Engineer: The target is a Streptomyces lipoprotein: MSRVLPAGRRLRWMTAVVVPALLSPLAGCSSSSTAVEACMAKQADSVSSTDLTGTYAGEGDAKGTTITLTSTDGRPGGTVTVHRWPTGDWYKSELGAEFNGSGTWSVRSGTGSDAHARVRLSLTEPRTFLNGDTLDKLSIAKGAGQTYLYEDDDPDVCPKFRLKMTTSRH

The starting design is an 81-residue minibinder: MIEAKFIAHIKVNGQRFEVPITITVEPGDYDGAYILLYEEAERIINEVVEEYKAPVQVFVRAADEGEYEDFSFILKKEYNQ

Predicted starting complex, target first:
């Protein structure tokens, strides 16, 4: 789940409920790019939205999930559809564990200590989702003719929720 | 010090409403900002549980895009807890 508990960014950042061993370091450097590169491809610094258009099939924890990105001319993004997308906790009682949906997407530049670009989703079907509840931010790995979208999680481990491009659409 | 703005989305007894949260933080002190935000959210959920005498859920998110846009979490509290 990307409401990632302590292990994920939301919860790892936030295991503040528990104080024991986490007083120490904010993760400093981007060691996540090393783990990502070992299992997928190099994490992308920047990427055009045109290069991301296509259909992606899930691997690992994302098996059975798909996402399709369609580019809108003149925009750094476009429309998105998802199939069997994981439902966030806020809406899970209404929608169940997974849903089929649609909305828009864009490529956003990184800021601060993380300069890598990311895909941001704004899903509006079957309903408008609250930012951060449902998986709406995906990192990009690209290289050797492969493109992946993935959920950031433990920076020392290959991302378990990852989606590999299977059909490019320009 | 700067102000950072959030929204607490509340669910209780089938009702939903929002409470704005503003915290004052040092620029770049993300750990401190998160702690202050969590403390304020806990204060809110405790007050709502006591007022409504019912289980409460609170989802907190940043109000705007920007430095804190990825801050979000959910709290749940039962009545009599």
């Amino acid at each position: 789940m990307s409401r990632v508990l302590p292990a994920g960014r939301r919860l790892r950042w936030m295991t503040a409920v528990v104080v024991p061993a986490l007083l120490s370091p904010l993760a400093g450097c981007s060691s996540s790019s090393t783990a990502v590169e070992a299992c997928m491809a190099k994490q992308a610094d920047s990427v055009s939205s045109t290069d991301l258009t296509g259909t992606y099939a899930g691997e690992g924890d994302a098996k059975g999930t798909t996402i399709t990105l369609t580019s809108t001319d003149g925009r750094p993004g476009g429309t998105v559809t998802v199939h069997r997308w994981p439902t966030g906790d806020w809406y899970k009682s209404e929608l169940g564990a997974e849903f089929n949906g649609s909305g828009t997407w864009s490529v956003r530049s990184g800021t601060g200590s993380d300069a890598h670009a990311r895909v941001r989703l704004s899903l509006t079907e079957p309903r408008t989702f609250l930012n951060g509840d449902t998986l709406d931010k995906l990192s990009i790995a690209k290289g050797a003719g492969q493109t992946y979208l993935y959920e950031d999680d433990d920076p020392d481990v290959c991302p378990k929720f990852r989606l590999k491009m299977t059909t490019s659409r320009h | 010090m700067i102000e950072a703005k959030f929204i607490a989305h509340i669910k209780v007894n089938g009702q939903r409403f929002e409470v704005p949260i503003t915290i004052t933080v040092e620029p770049g002190d993300y750990d401190g900002a998160y702690i202050l935000l969590y403390e304020e959210a806990e204060r809110i959920i405790n007050e709502v549980v006591e007022e409504y005498k019912a289980p409460v859920q609170v989802f907190v998110r940043a109000a705007d895009e920007g430095e804190y846009e990825d801050f979000s979490f959910i709290l749940k509290k039962e009545y009599n807890q």

Where does it sit?

Analyst: The complexes are modelled and the outcomes predicted from them, not measured. The binder's sheet lies against the target's helical Trp90 and a loop bearing Leu130, Gly132 and Asp133. Binder Glu69 and Asp70 form salt bridges with target Arg108, Arg120 and Lys137.

Engineer: Binder Ile10 grazes target Trp90, and Ser72 grazes target Arg10, Asn131 and Gly132. Would the I10R+S72I mutant hurt the binder's grip?

Analyst: Yes, predicted binding weakens greatly, and no reliable pose emerges. Arginine may disrupt the first strand's packing, but either change could be responsible.

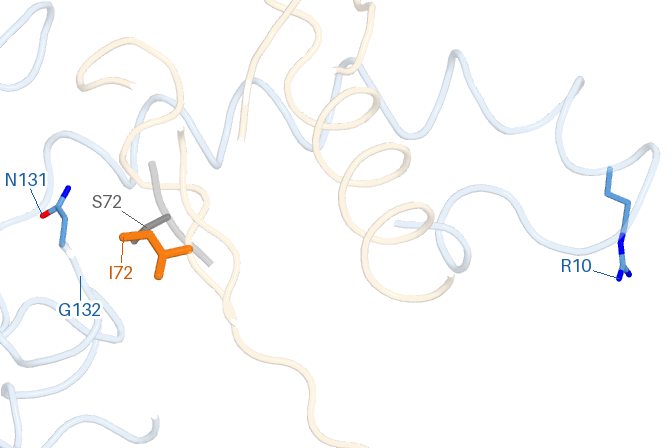
S72I is shown with target Arg10, Asn131 and Gly132 in blue, the old side chain in gray and the new in orange. Dashes in these pictures mark polar contacts in a single prediction; only those that persist from model to model count as bonds in the text.

Engineer: Binder Phe59 rests against target Trp90, Leu130, Gly132 and Asp133, while binder Phe71 makes no lasting contact. If we make F59K+F71Y, do we lose affinity?

Analyst: Yes, predicted affinity falls sharply, and the binder's placement becomes uncertain. A charged lysine probably cannot replace a ring spanning tryptophan and leucine.

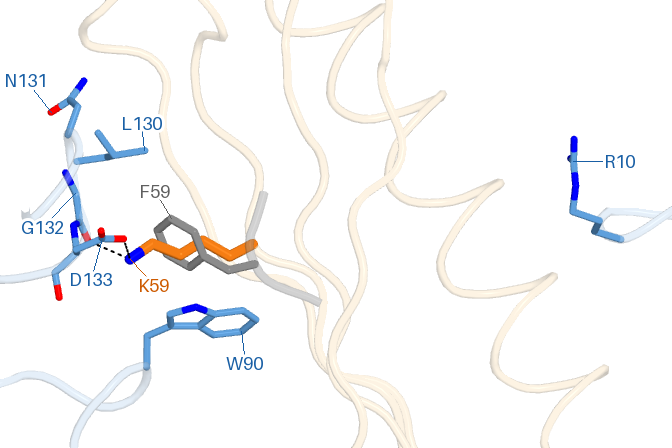
F59K is shown with target Trp90, Leu130, Gly132 and Asp133.

Engineer: Binder Gln57 only brushes target Trp90. Would you expect Q57M+F71Y to help engagement?

Analyst: Yes, it is predicted to help greatly, and becomes the running best. In a shifted pose, binder Met57 meets target Asp89 and Trp90. Binder Ile74 also reaches Asp89, though binder Asp70 loses target Lys137. Methionine plausibly suits the indole ring better than a polar amide does. Binder Tyr71 makes no stable contact but could contribute indirectly.

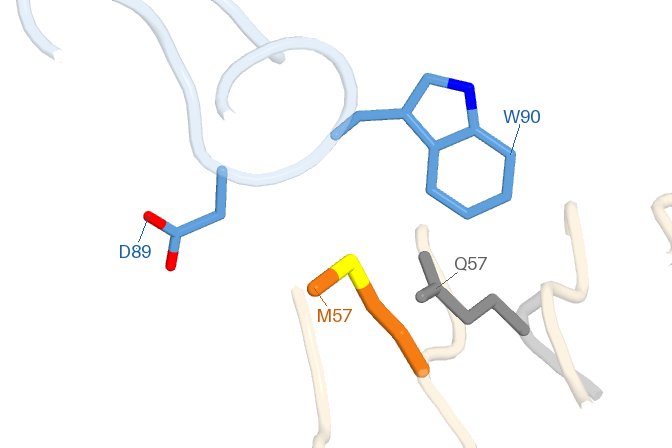
Q57M is shown with target Asp89 and Trp90.

Engineer: Binder Lys11 touches target Trp90 and hydrogen-bonds to its backbone; binder Ile74 touches target Asp89 and Trp90. Rate K11D+I74T.

Analyst: Beneficial, the predictions say, and both changes carry forward. The pose moves, with Asp11 still against Trp90 and Thr74 keeping only Asp89. Binder Arg16 now lies on Trp90 and supplies the backbone hydrogen bond. Swapping a nearby positive charge for a negative one may help it settle there.

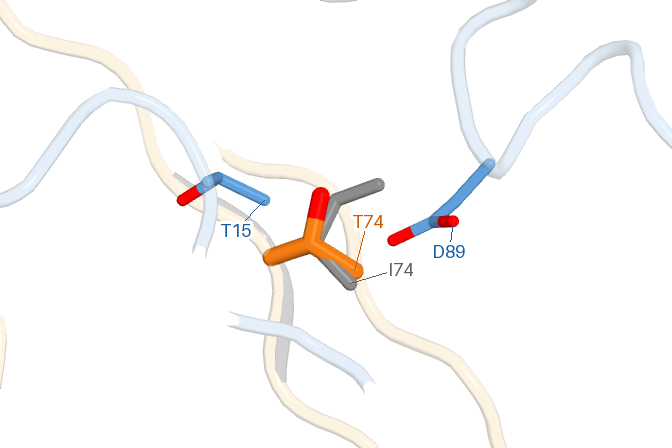
I74T is shown with target Thr15 and Asp89, the old binder overlaid on the new pose.

Engineer: Binder Phe59 spans target Trp90 and the Leu130 loop; binder Leu75 has no regular target partner. Would F59L+L75A raise or lower binding relative to the running best?

Analyst: Lower it substantially, by prediction. The binder shifts, and its Leu59 retains only target Trp90 and Asp133. Leucine probably covers too little surface, while alanine may loosen the fold.

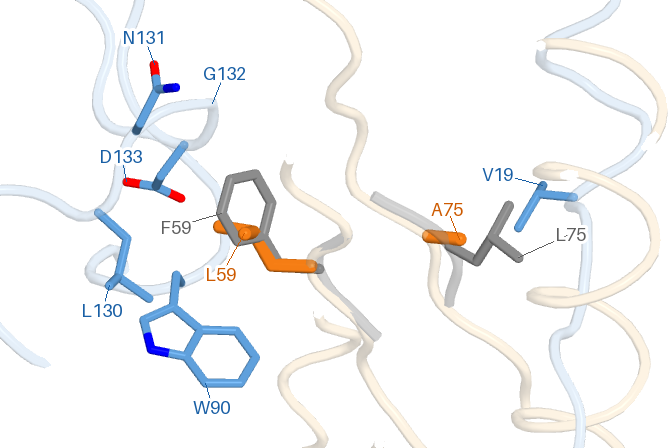
F59L+L75A is shown with target Trp90, Leu130 and Asp133, the old binder overlaid on the new pose.

Engineer: Binder Asp11 touches target Trp90; binder Phe73 makes no lasting contact. Say whether D11L+F73Q raises binding.

Analyst: It doesn't; predicted binding drops steeply. Leu11 keeps Trp90 and binder Arg16 pairs with target Glu94, but the altered pose separates binder Tyr30 and Glu69 from target Gly112 and Thr111. Losing either the acid or an aromatic support for the sheet could be the cause.

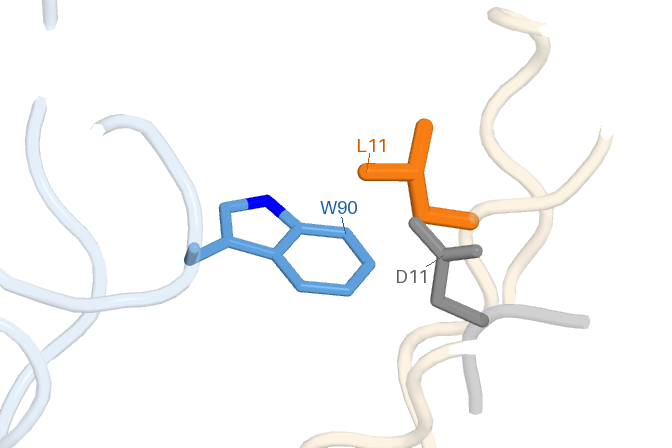
D11L is shown with target Trp90.

Engineer: Binder Met57 and Phe59 together cover target Asp89, Trp90 and the Leu130 loop. Would M57N+F59N hurt the grip?

Analyst: Yes, modelled binding weakens severely, leaving no dependable pose. Two short polar amides likely cannot replace that hydrophobic surface.

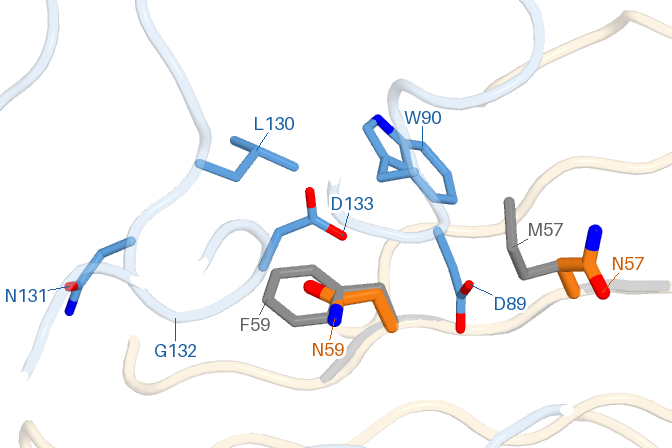
M57N+F59N is overlaid on the earlier pose, with target Asp89, Trp90 and Leu130.

Engineer: Binder Met57 touches target Asp89 and Trp90, and binder Thr74 touches Asp89. With M57T+T74I, do we lose affinity?

Analyst: Yes, computed affinity falls a long way. The pose shifts, Ile74 keeps Asp89, and Thr57 reaches only Trp90. An earlier running best carried Ile74, so I suspect mainly the loss of methionine's reach.

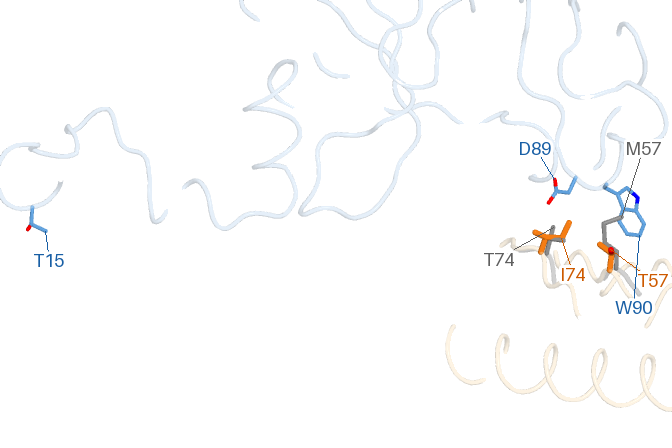
M57T+T74I is shown with target Thr15, Asp89 and Trp90.

Engineer: The binder's helical Tyr34 and Glu39 have no consistent target contacts in the running best. Would you expect Y34H+E39N to help?

Analyst: No, it is predicted to hinder engagement badly. Neither replacement gains a partner, and binder Tyr30 and Glu69 slip off target Gly112 and Thr111. Local contacts don't explain that movement.

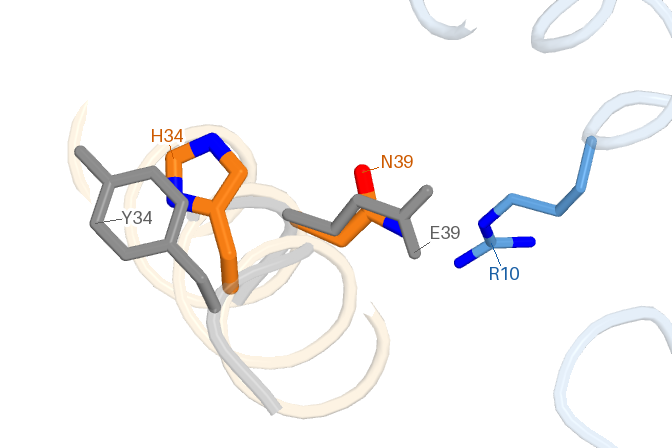
Y34H+E39N is shown with target Arg10, the old binder overlaid on the new pose.

Engineer: Binder Gly66, in a loop, skims target Thr111, and binder Thr74 meets target Asp89. Rate G66N+T74H.

Analyst: Predicted to be about neutral, so neither change is kept. Asn66 still skims Thr111, while His74 keeps Asp89 and hydrogen-bonds to target Asp133. As the pose adjusts, binder Glu67 gains a backbone hydrogen bond with target Gly112. These bonds may only repay the cost of displacing water.

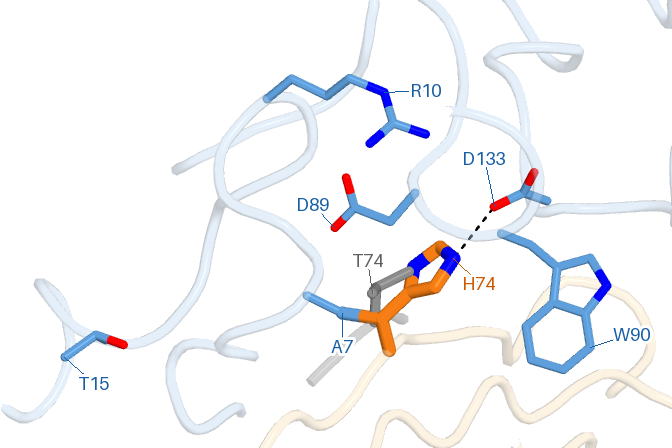
T74H is shown with target Asp89, Trp90 and Asp133.

Engineer: Binder Asp11 and Phe59 both contact target Trp90, with Phe59 also covering the Leu130 loop. Would D11K+F59L raise or lower binding?

Analyst: Lower it markedly, in the prediction. Lys11 reclaims the bond to Trp90's backbone from binder Arg16, which pairs with target Glu94. Leu59 keeps target Leu130 this time but misses Gly132. Both the rearrangement and the missing ring may matter.

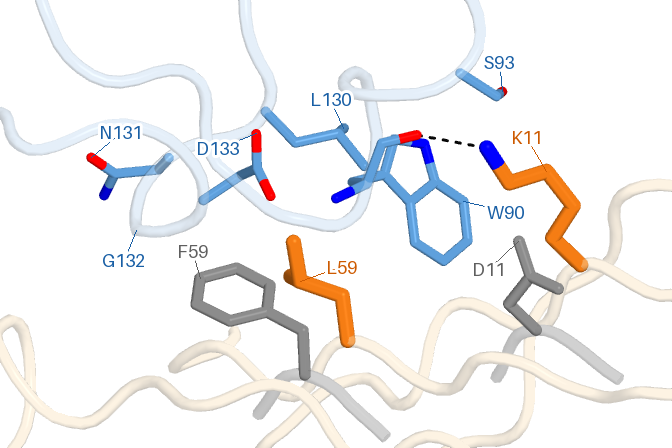
D11K+F59L is shown with target Trp90, Leu130, Gly132 and Asp133.

Engineer: Binder Asp11 and Arg16 lie against target Trp90, the arginine bonding to its backbone. Say whether D11E+R16L raises binding.

Analyst: It doesn't; expected binding is much lower. Both replacements touch Trp90, but leucine's side chain cannot donate that hydrogen bond, a plausible cause. The longer acid may also fit poorly.

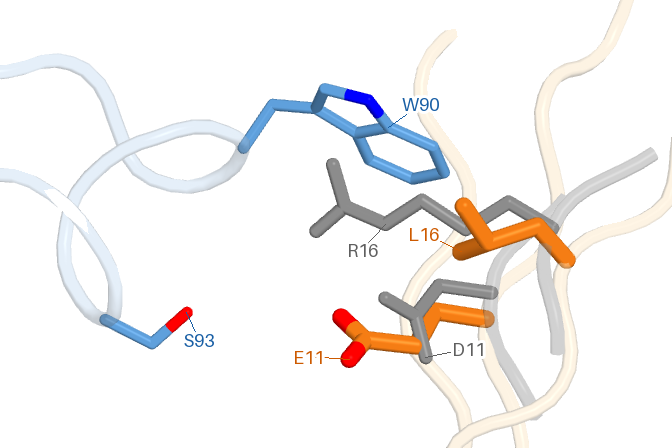
D11E+R16L is shown with target Trp90 and Ser93.

Engineer: Binder Ile10 brushes target Trp90, and binder Arg61 leans on target Leu130. Would I10G+R61H hurt the grip?

Analyst: Yes, predicted binding is far weaker, with no trustworthy pose. Glycine may destabilize the strand, though histidine's effect cannot be separated.

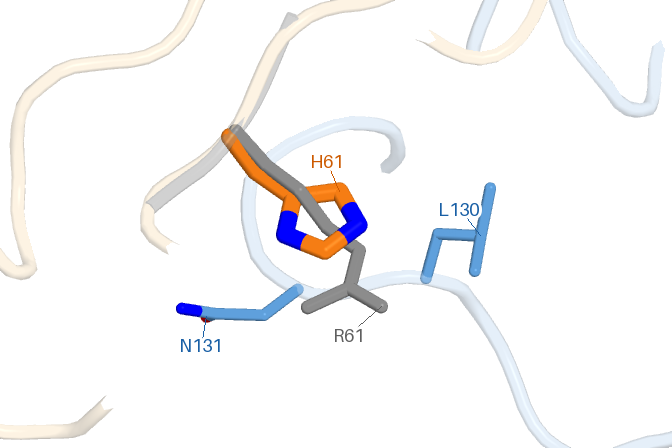
R61H is overlaid on the earlier pose, with target Leu130 and Asn131.

Engineer: Binder Arg16 holds target Trp90, while binder Glu39 lacks a target partner. If we make R16I+E39D, do we lose affinity?

Analyst: Yes, modelled affinity falls heavily. Ile16 touches Trp90 without the hydrogen bond, again suggesting that hydrophobic contact alone is insufficient here.

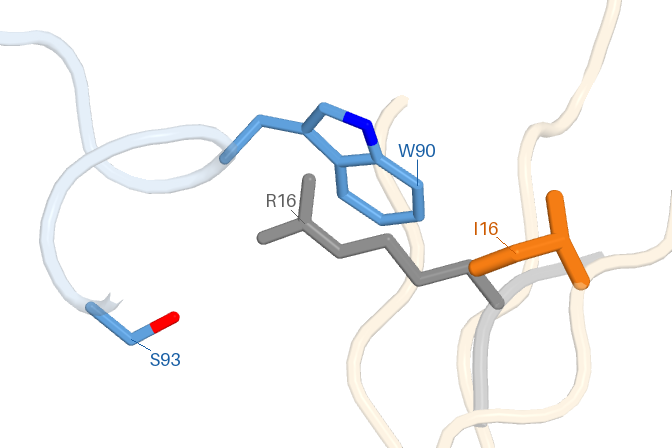
R16I is shown with target Trp90 and Ser93.

Engineer: The binder's helical Glu42 makes no lasting contact, and its Arg61 meets target Leu130. Would you expect E42M+R61M to help?

Analyst: Yes, it is predicted to help, and becomes the running best. Met61 keeps Leu130, plausibly suiting that nonpolar neighbour better than arginine. In the shifted pose, binder Asp70 regains target Lys137, while binder Glu69 leaves target Thr111. Met42 has no stable target contact but may help indirectly.

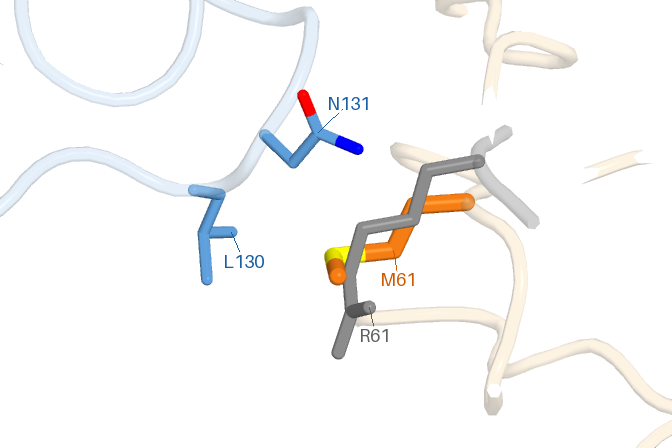
R61M is shown with target Leu130 and Asn131.

Engineer: Which design is best overall?

Analyst: The one carrying K11D+E42M+Q57M+R61M+F71Y+I74T, predicted to bind far better than the start, with a confidently modelled interface: MIEAKFIAHIDVNGQRFEVPITITVEPGDYDGAYILLYEEAMRIINEVVEEYKAPVMVFVMAADEGEYEDYSFTLKKEYNQ

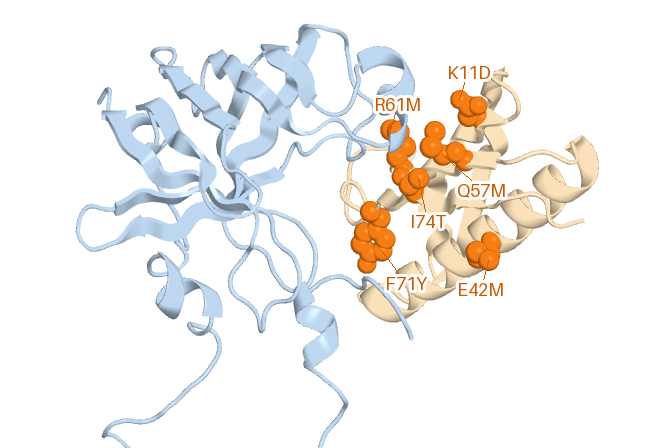
The final complex shows the target in pale blue and the binder in pale orange, with changed side chains as orange spheres.

Engineer: What does this target want from a binder?

Analyst: The predictions favor a hydrophobic strand, with binder Met57, Phe59 and Met61 covering target Trp90 and Leu130: long, flexible side chains flanking an aromatic ring. Binder His9 touches both target residues too, and binder Arg16, accompanied by Asp11, hydrogen-bonds to Trp90's backbone. Around this patch, charges pair up: binder Glu69 with target Arg108, binder Asp70 with target Arg120 and Lys137, and binder Lys76 with target Asp89.

Because the changes come in pairs, individual blame is tentative. On the binder, the predictions disfavor short polar residues at 57, losing the ring at 59, aliphatic residues at 16, and arginine or glycine at 10. They also suggest caution with residues that scarcely meet the target, and show that extra hydrogen bonds need not bring a gain.